The target is a DUF1896 domain-containing protein from Bacteroidota.

Target sequence: MNRHTQDFSYYKAKLQEHIEASFPERSGDKRFIEQRAKWAANAYEGAFRSGNAIHKCDEIADYILFENLHFSRFDSIVEVLNYEFSDVFDELDYRDFALKILAECDAVFGQYELTDDFAYKTDYDLLYTELTGFISLWLEKNGIR

Starting minibinder sequence: SEAAHAALQAQKERLVAQIRNAGDDMSEEERQTALSYLLAAIRVKERTLRRREAEEEEAEEEQ

The predicted pose of the binder on its target:
């Protein structure tokens, strides 16, 4: 559907989908989701009233909606599980385990500034490798490997 | 294969060097923890490589 309407409900649904997919640890944060959706809808309307093309209004609103939500700690963990631990976990278990271990992985994530472009930085390779090692040691400690 | 094991050894050496070069920006405790994670990650990759080689050898024997 080609939607150029910009109401609160549209941006709330768009953000909720992203949060559920990549930031499930924040899916209970209704105030955050609604505030961002309101800001994005207001920014779209302001840009539209200023005479901007529809795609530009979309870009402005999306920037506000997704700021600081482009690098996902959760997605990074799922990626490590999928590529490095597929012999331990079924595909259906990746998300549940990633959520379970997410807070403990702050031992790794906490050493980095996780900007929106972090996945394109050289430090990402080091973080990915540290996550692999951390999870491996966690599994040994808990008798799973 | 020899090439795959050499590449893994080179990766290990590169990652260890990154930790050593971060010395002023990293406490001794942080450095030891990062090294333990990196060495554990290399063991995972070695296990995966050995598993893949065994699968290839088995497939060749069945031909």
């Amino acid at each position: 559907m080609n939607r150029h309407t910009q109401d609160f409900s549209y941006y709330k649904a768009k953000l909720q989908e992203h949060i559920e997919a990549s930031f499930p640890e924040r899916s209970g944060d209704k105030r955050f989701i609604e505030q961002r959706a309101k800001w994005a809808a207001n920014a779209y309307e302001g840009a539209f009233r200023s005479g901007n093309a529809i795609h530009k209004c979309d870009e402005i609103a999306d920037y506000i909606l997704f700021e600081n939500l482009h690098f996902s700690r959760f997605d990074s963990i799922v990626e490590v599980l999928n590529y490095e631990f597929s012999d331990v976990f079924d595909e259906l278990d990746y998300r549940d385990f990633a959520l379970k271990i997410l807070a403990e992985c702050d031992a790794v994530f906490g050493q980095y500034e996780l900007t929106d472009d972090f996945a394109y930085k050289t430090d990402y390779d080091l973080l990915y490798t540290e996550l692999t090692g951390f999870i491996s040691l966690w599994l040994e400690k808990n008798g799973i490997r | 294969s020899e090439a795959a094991h050499a590449a893994l050894q080179a990766q290990k050496e590169r990652l260890v060097a990154q930790i050593r070069n971060a010395g002023d920006d990293m406490s001794e405790e942080e450095r030891q923890t990062a090294l333990s994670y990196l060495l554990a990650a290399i063991r995972v990759k070695e296990r995966t490589l050995r598993r893949r080689e065994a699968e290839e050898e088995e497939a060749e024997e069945e031909q």

All structures and binding outcomes here are computational predictions, and none has been measured.

The first variant puts aspartate in place of Lys45, a residue on the binder's second helix that forms a salt bridge with target Glu84. It ranks far worse than the starting design, which remains the parent sequence. No reliable bound structure emerges, probably because an attraction to Glu84 becomes a repulsion between carboxylates.

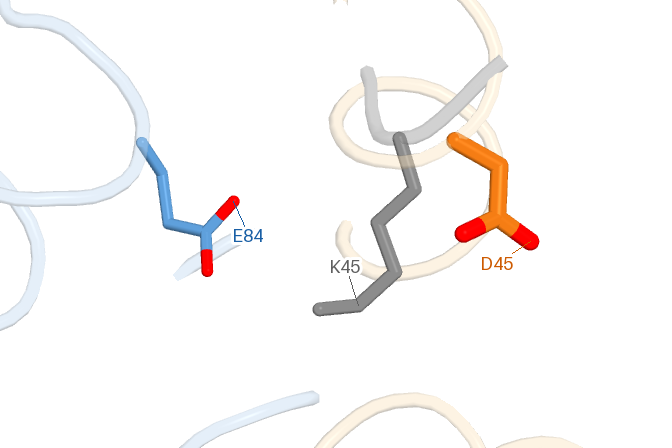
Aspartate (orange) in place of Lys45 (gray), overlaid on the parent pose, with target Glu84 in blue. Dashes in these pictures mark polar contacts in a single prediction; the description keeps to bonds found in a majority of the models.

Lysine goes in place of Ala41, whose methyl group on the second helix rests against target Thr129 and Thr132. Predicted binding is sharply reduced. The binder cannot be placed with confidence, suggesting that a long, charged side chain does not fit so close to the target helix.

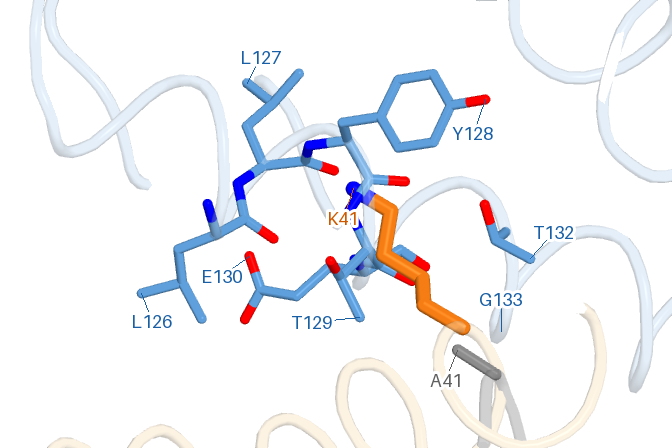
Lysine in place of Ala41, overlaid on the parent pose near target Thr129, Thr132 and Gly133.

Glutamine in place of Ala41 presents a neutral side chain to the same two target threonines. This variant also ranks far worse. Its pose is uncertain even without the charge, so bulk is the likelier problem.

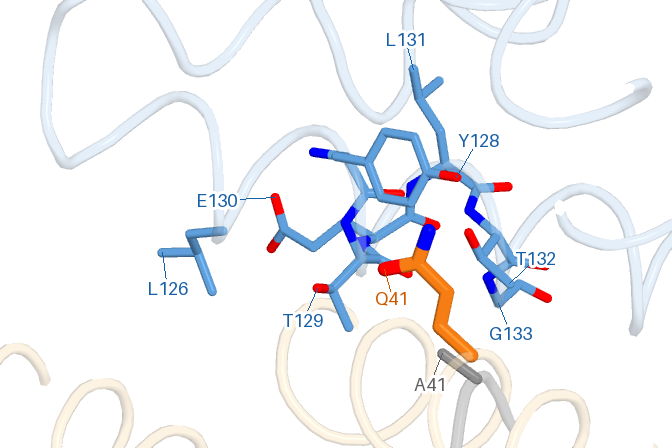
Glutamine in place of Ala41, overlaid on the parent pose near target Thr129, Thr132 and Gly133.

The neighboring binder residue, Ala40, lies against target Gly133 and Leu137. Tryptophan in its place is predicted to diminish binding greatly. The complex is poorly defined, plausibly because the target's glycine lets the helices approach too closely to admit an indole ring.

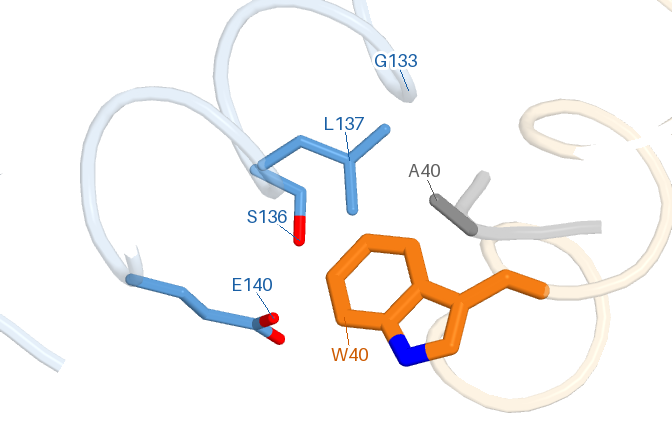
Tryptophan in place of Ala40, overlaid on the parent pose near target Gly133, Ser136 and Leu137.

One variant combines lysine in place of Tyr37 with leucine in place of Ala40. The tyrosine, also on the second helix, covers target Val108, Glu130, Gly133, Phe134 and Leu137, while the alanine meets Gly133 and Leu137. The pair ranks worse. There is no dependable pose, and although lost aromatic packing is a reasonable suspect, this comparison cannot separate the mutations.

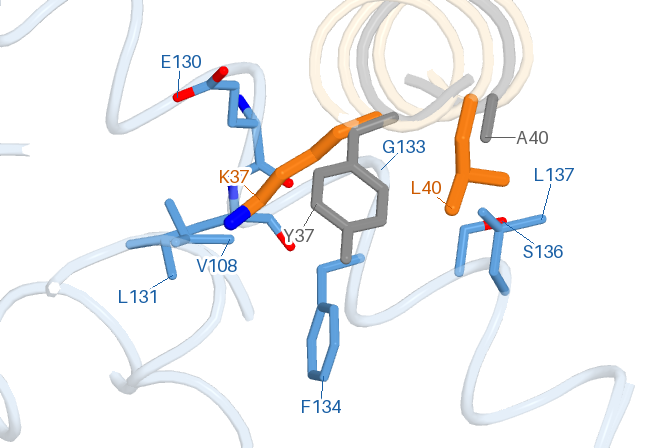
Lysine in place of Tyr37 and leucine in place of Ala40, overlaid on the parent pose near target Val108, Gly133, Phe134 and Leu137.

Tyrosine in place of Gln18, on the first helix, comes with lysine in place of Arg47, on the second. The glutamine only grazes target Leu126, and the arginine sits near the like charge of target Arg145. Predicted binding is essentially unchanged, and neither mutation is kept. Binder Tyr18 packs against Leu126 and binder Leu38 gains contact with target Glu130, while Lys47 has no consistent partner. The added packing brings no evident net benefit.

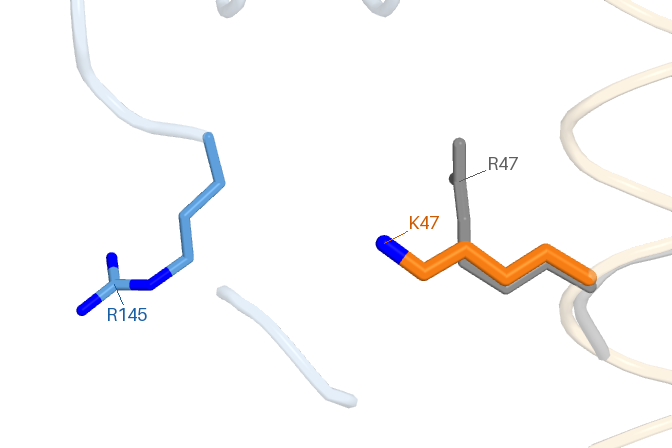
Lysine in place of Arg47, with target Arg145.

Aspartate goes in place of Val44, which nestles from the second helix among target Glu84, Phe85 and Thr132. Predicted affinity is much lower. No trustworthy complex results, likely because a carboxylate is costly to bury beside a phenyl ring and another acid.

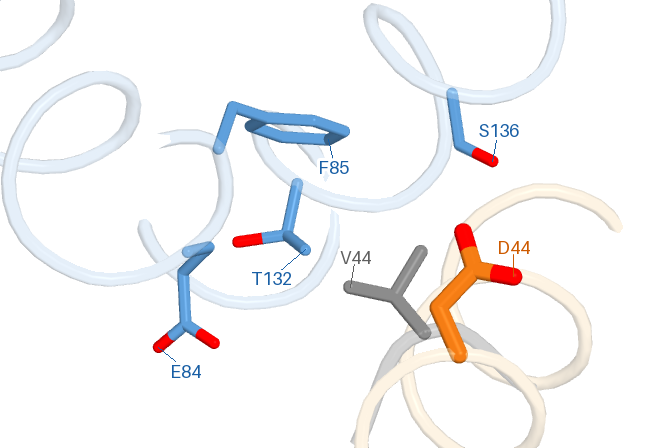
Aspartate in place of Val44, overlaid on the parent pose near target Glu84, Phe85 and Thr132.

Glycine in place of Ala40 removes the methyl group that meets target Gly133 and Leu137. The variant ranks far worse, with no settled binding mode. Lost packing and a more flexible helix may both contribute, and together with the tryptophan result this suggests a need for a side chain of limited size.

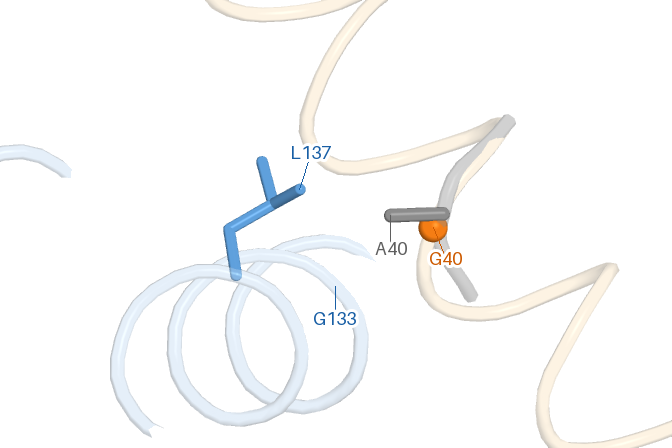
Glycine in place of Ala40, overlaid on the parent pose near target Gly133 and Leu137.

Lysine in place of Tyr37, now alone, removes the ring spanning the target patch around Val108, Phe134 and Leu137. Predicted binding falls steeply. The binder's placement is uncertain, and a flexible, charged chain is presumably a poor cover for this largely nonpolar surface. The drop is smaller when leucine also occupies binder position 40, a difference that the unreliable structures cannot explain.

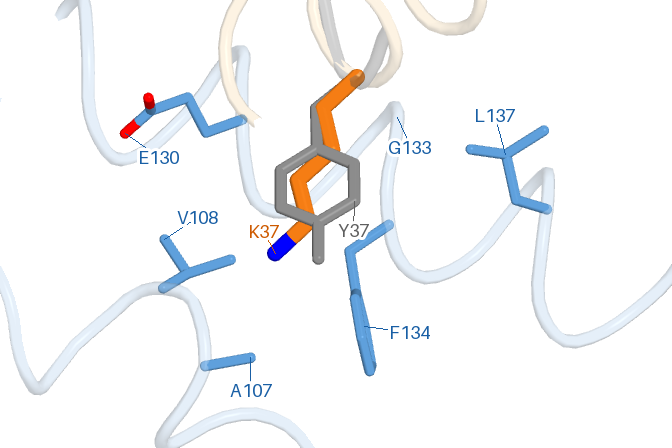
Lysine in place of Tyr37, overlaid on the parent pose near target Val108, Glu130, Phe134 and Leu137.

Threonine in place of Ala41 modestly enlarges the side chain facing target Thr129 and Thr132. It ranks worse, though by less than lysine or glutamine. The pose is again doubtful, but the milder penalty fits a site where crowding grows with size.

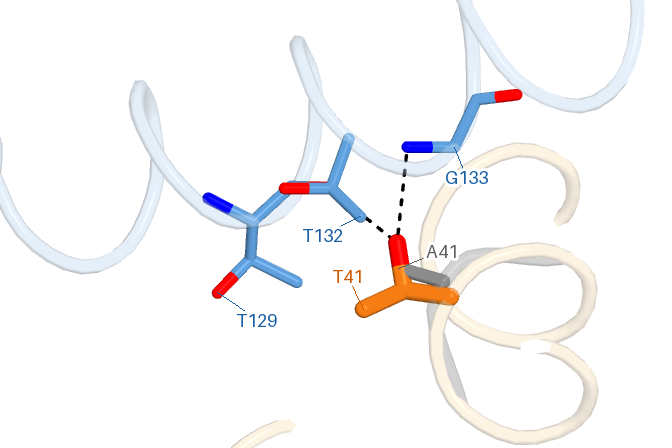
Threonine in place of Ala41, with target Thr129, Thr132 and Gly133.

Methionine in place of Ile19, on the first helix, is paired with serine in place of Arg43, on the second. The original residues only brush target Leu126 and Leu137, respectively. Predicted affinity is lower. No convincing pose remains, which such light contacts do not explain, and either mutation could be responsible.

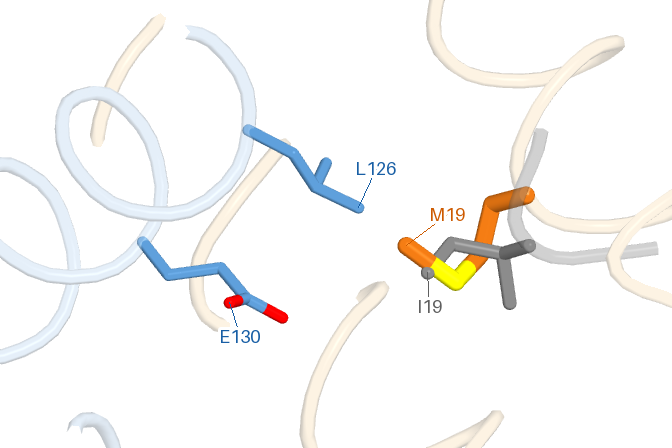
Methionine in place of Ile19, with target Leu126 and Glu130.

Arginine in place of Gln18 accompanies glutamine in place of Lys45, altering the glancing contact with target Leu126 and the salt bridge to target Glu84. The variant ranks better and becomes the parent sequence. Arg18 packs against target Asp123 and forms a salt bridge with it, while Gln45 lightly touches target Glu84, Tyr128, Thr129 and Thr132. Binder Thr48 and Arg52 now meet target Tyr83, with Arg52 hydrogen bonding to its backbone. These gains may outweigh the lost salt bridge, but neither mutation can be credited alone.

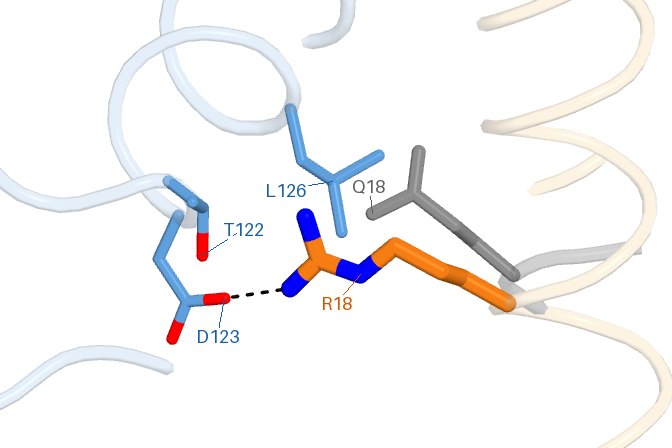
Arginine in place of Gln18, with target Thr122, Asp123 and Leu126.

Phenylalanine goes in place of the new Gln45, which skims target Glu84, Tyr128, Thr129 and Thr132. This is predicted to diminish binding severely. The binder has no well-defined position, perhaps because a rigid ring is too bulky for this mostly polar spot.

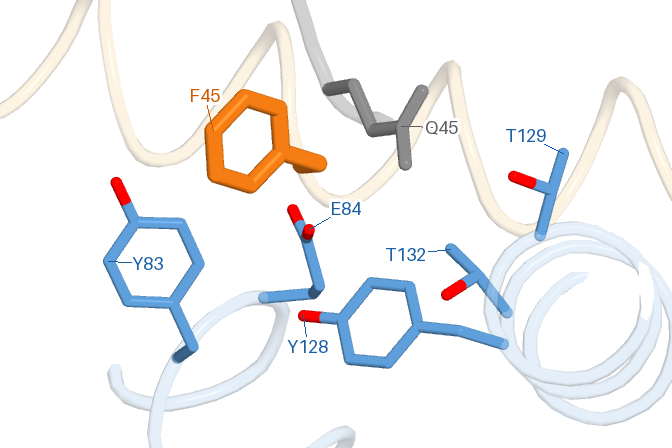
Phenylalanine in place of Gln45, overlaid on the parent pose near target Glu84, Tyr128, Thr129 and Thr132.

Farther along the second helix, binder Arg51 reaches a target loop, making a hydrogen bond to Ser86 and a salt bridge to Asp87. With lysine in place of Arg51, predicted binding is reduced. Lysine keeps the hydrogen bond but loses the salt bridge, suggesting that arginine's broad guanidinium group is better at engaging both partners.

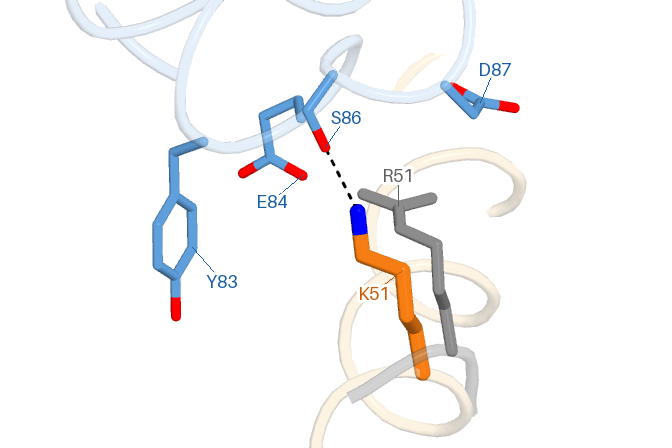
Lysine in place of Arg51, with target Ser86 and Asp87.

Aspartate in place of Ser27, a binder loop residue without a lasting target contact, is combined with leucine in place of Gln45, which lies loosely against target Glu84 and nearby residues. The combination ranks worse. Leu45 packs against Glu84, but binder Tyr37, Thr48 and Arg51 lose their respective interactions with target Gly133, Tyr83 and Asp87. Leucine may shift the helix, though an effect of the loop mutation cannot be excluded.

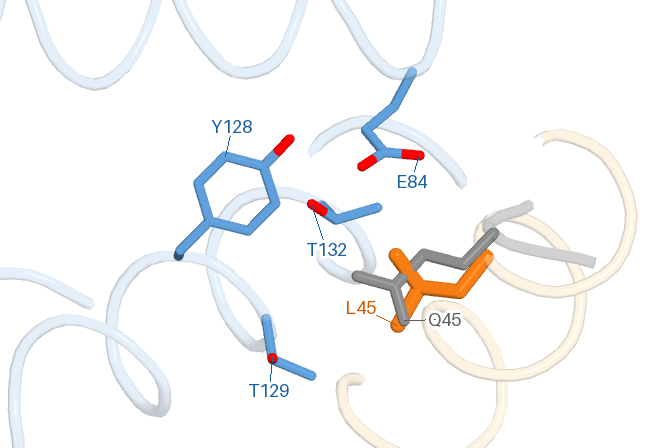
Leucine in place of Gln45, with target Glu84, Tyr128, Thr129 and Thr132.

Valine in place of Leu38 shortens a second-helix side chain that makes only marginal contact with target Thr129. Predicted binding is improved, and the mutation joins the parent sequence. Val38 packs against Thr129, possibly because branching near the backbone puts a methyl group where the threonine can meet it.

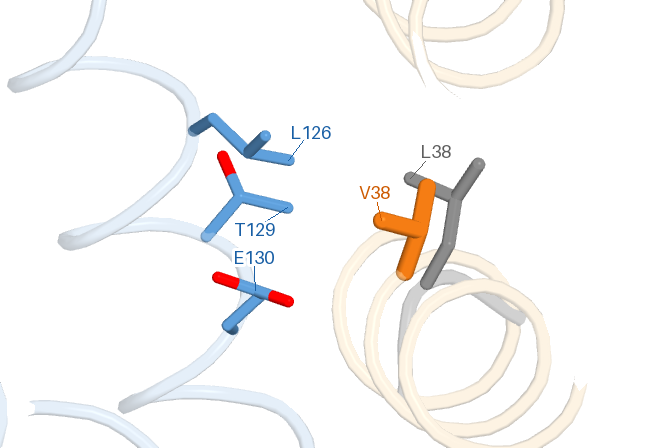
Valine in place of Leu38, with target Leu126, Thr129 and Glu130.

Valine in place of Leu15 comes with glutamate in place of Arg47. The leucine, on the first helix, rests on target Leu126 and Thr129, and in this parent sequence the arginine forms a salt bridge with target Asp87. Predicted affinity is lower. Val15 retains only Thr129, Glu47 finds no stable partner, and binder Arg51 loses a hydrogen bond to the backbone of target Tyr83. Shorter hydrophobic reach and charge reversal could each contribute.

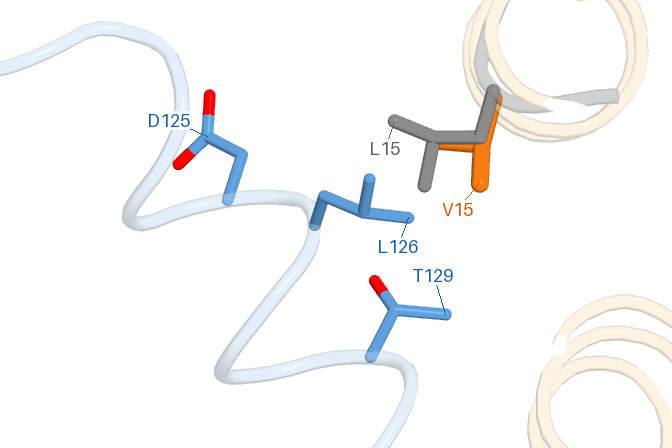
Valine in place of Leu15, with target Asp125, Leu126 and Thr129.

Threonine in place of Val38 exchanges a methyl for a hydroxyl in the side chain packed against target Thr129. It ranks far worse. Thr38 hardly reaches Thr129, and a new hydrogen bond to that residue from binder Gln11 does not compensate. Since valine and threonine have similar shapes, nonpolar character appears to matter here.

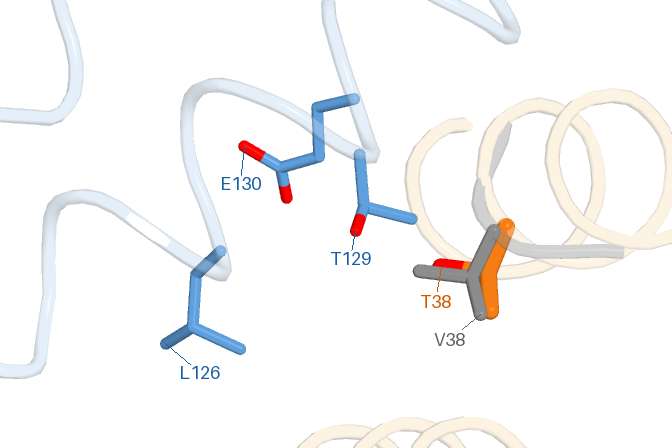
Threonine in place of Val38, with target Leu126, Thr129 and Glu130.

Glycine in place of Ala41 removes the methyl group lying against target Thr129 and Thr132. The mutation is predicted to boost binding and is kept. Gly41 only grazes those threonines and target Gly133, while binder Ile42 now packs against Thr129 and binder Gln45 hydrogen bonds to it. In exchange, binder Tyr37 and Val38 lose their packing against Gly133 and Thr129, respectively, and Arg51 loses its hydrogen bond to target Ser86. Relief of crowding probably lets the helix settle differently, consistent with the penalty for every larger residue tried here.

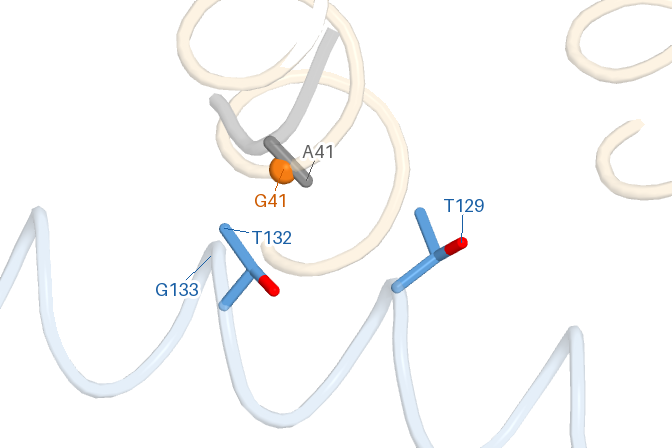
Glycine in place of Ala41, with target Thr129, Thr132 and Gly133.

This variant is the best overall, ranking far better than the start with a confidently predicted interface. It carries arginine in place of Gln18, valine in place of Leu38, glycine in place of Ala41 and glutamine in place of Lys45.

Final sequence: SEAAHAALQAQKERLVARIRNAGDDMSEEERQTALSYVLAGIRVQERTLRRREAEEEEAEEEQ

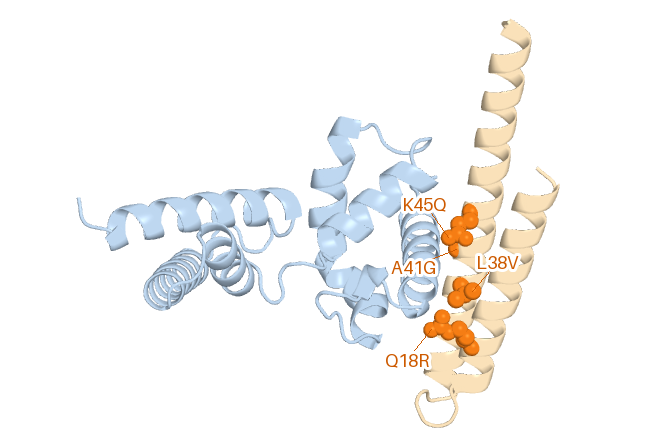
The final complex, with the target in pale blue, the binder in pale orange and side chains that differ from the start as orange spheres.

The predictions favor a binder whose second helix fits closely against the target's helical surface from Thr129 to Leu137. Binder position 41 does best as glycine, whereas position 40 prefers alanine to either glycine or tryptophan. Around these small residues, Tyr37 supplies an aromatic cover for target Val108, Phe134 and Leu137, Val44 offers a nonpolar contact to target Phe85 and Thr132, and position 38 favors compact, nonpolar valine, although its direct packing does not persist in the final model. From the first helix, Leu15 and Ile19 add hydrophobic contact with target Leu126.

At the edges, the models favor arginines: binder Arg18 pairs with target Asp123 and Asp125, Arg51 with target Asp87, and Arg52 with the backbone of target Tyr83. Neutral, polar glutamine suits binder position 45, at least alongside Arg18. The predictions argue against added bulk at binder position 41, acids at 44 or 45 near target Glu84, phenylalanine at 45, a hydroxyl at 38, and lysine as a substitute for Tyr37 or Arg51.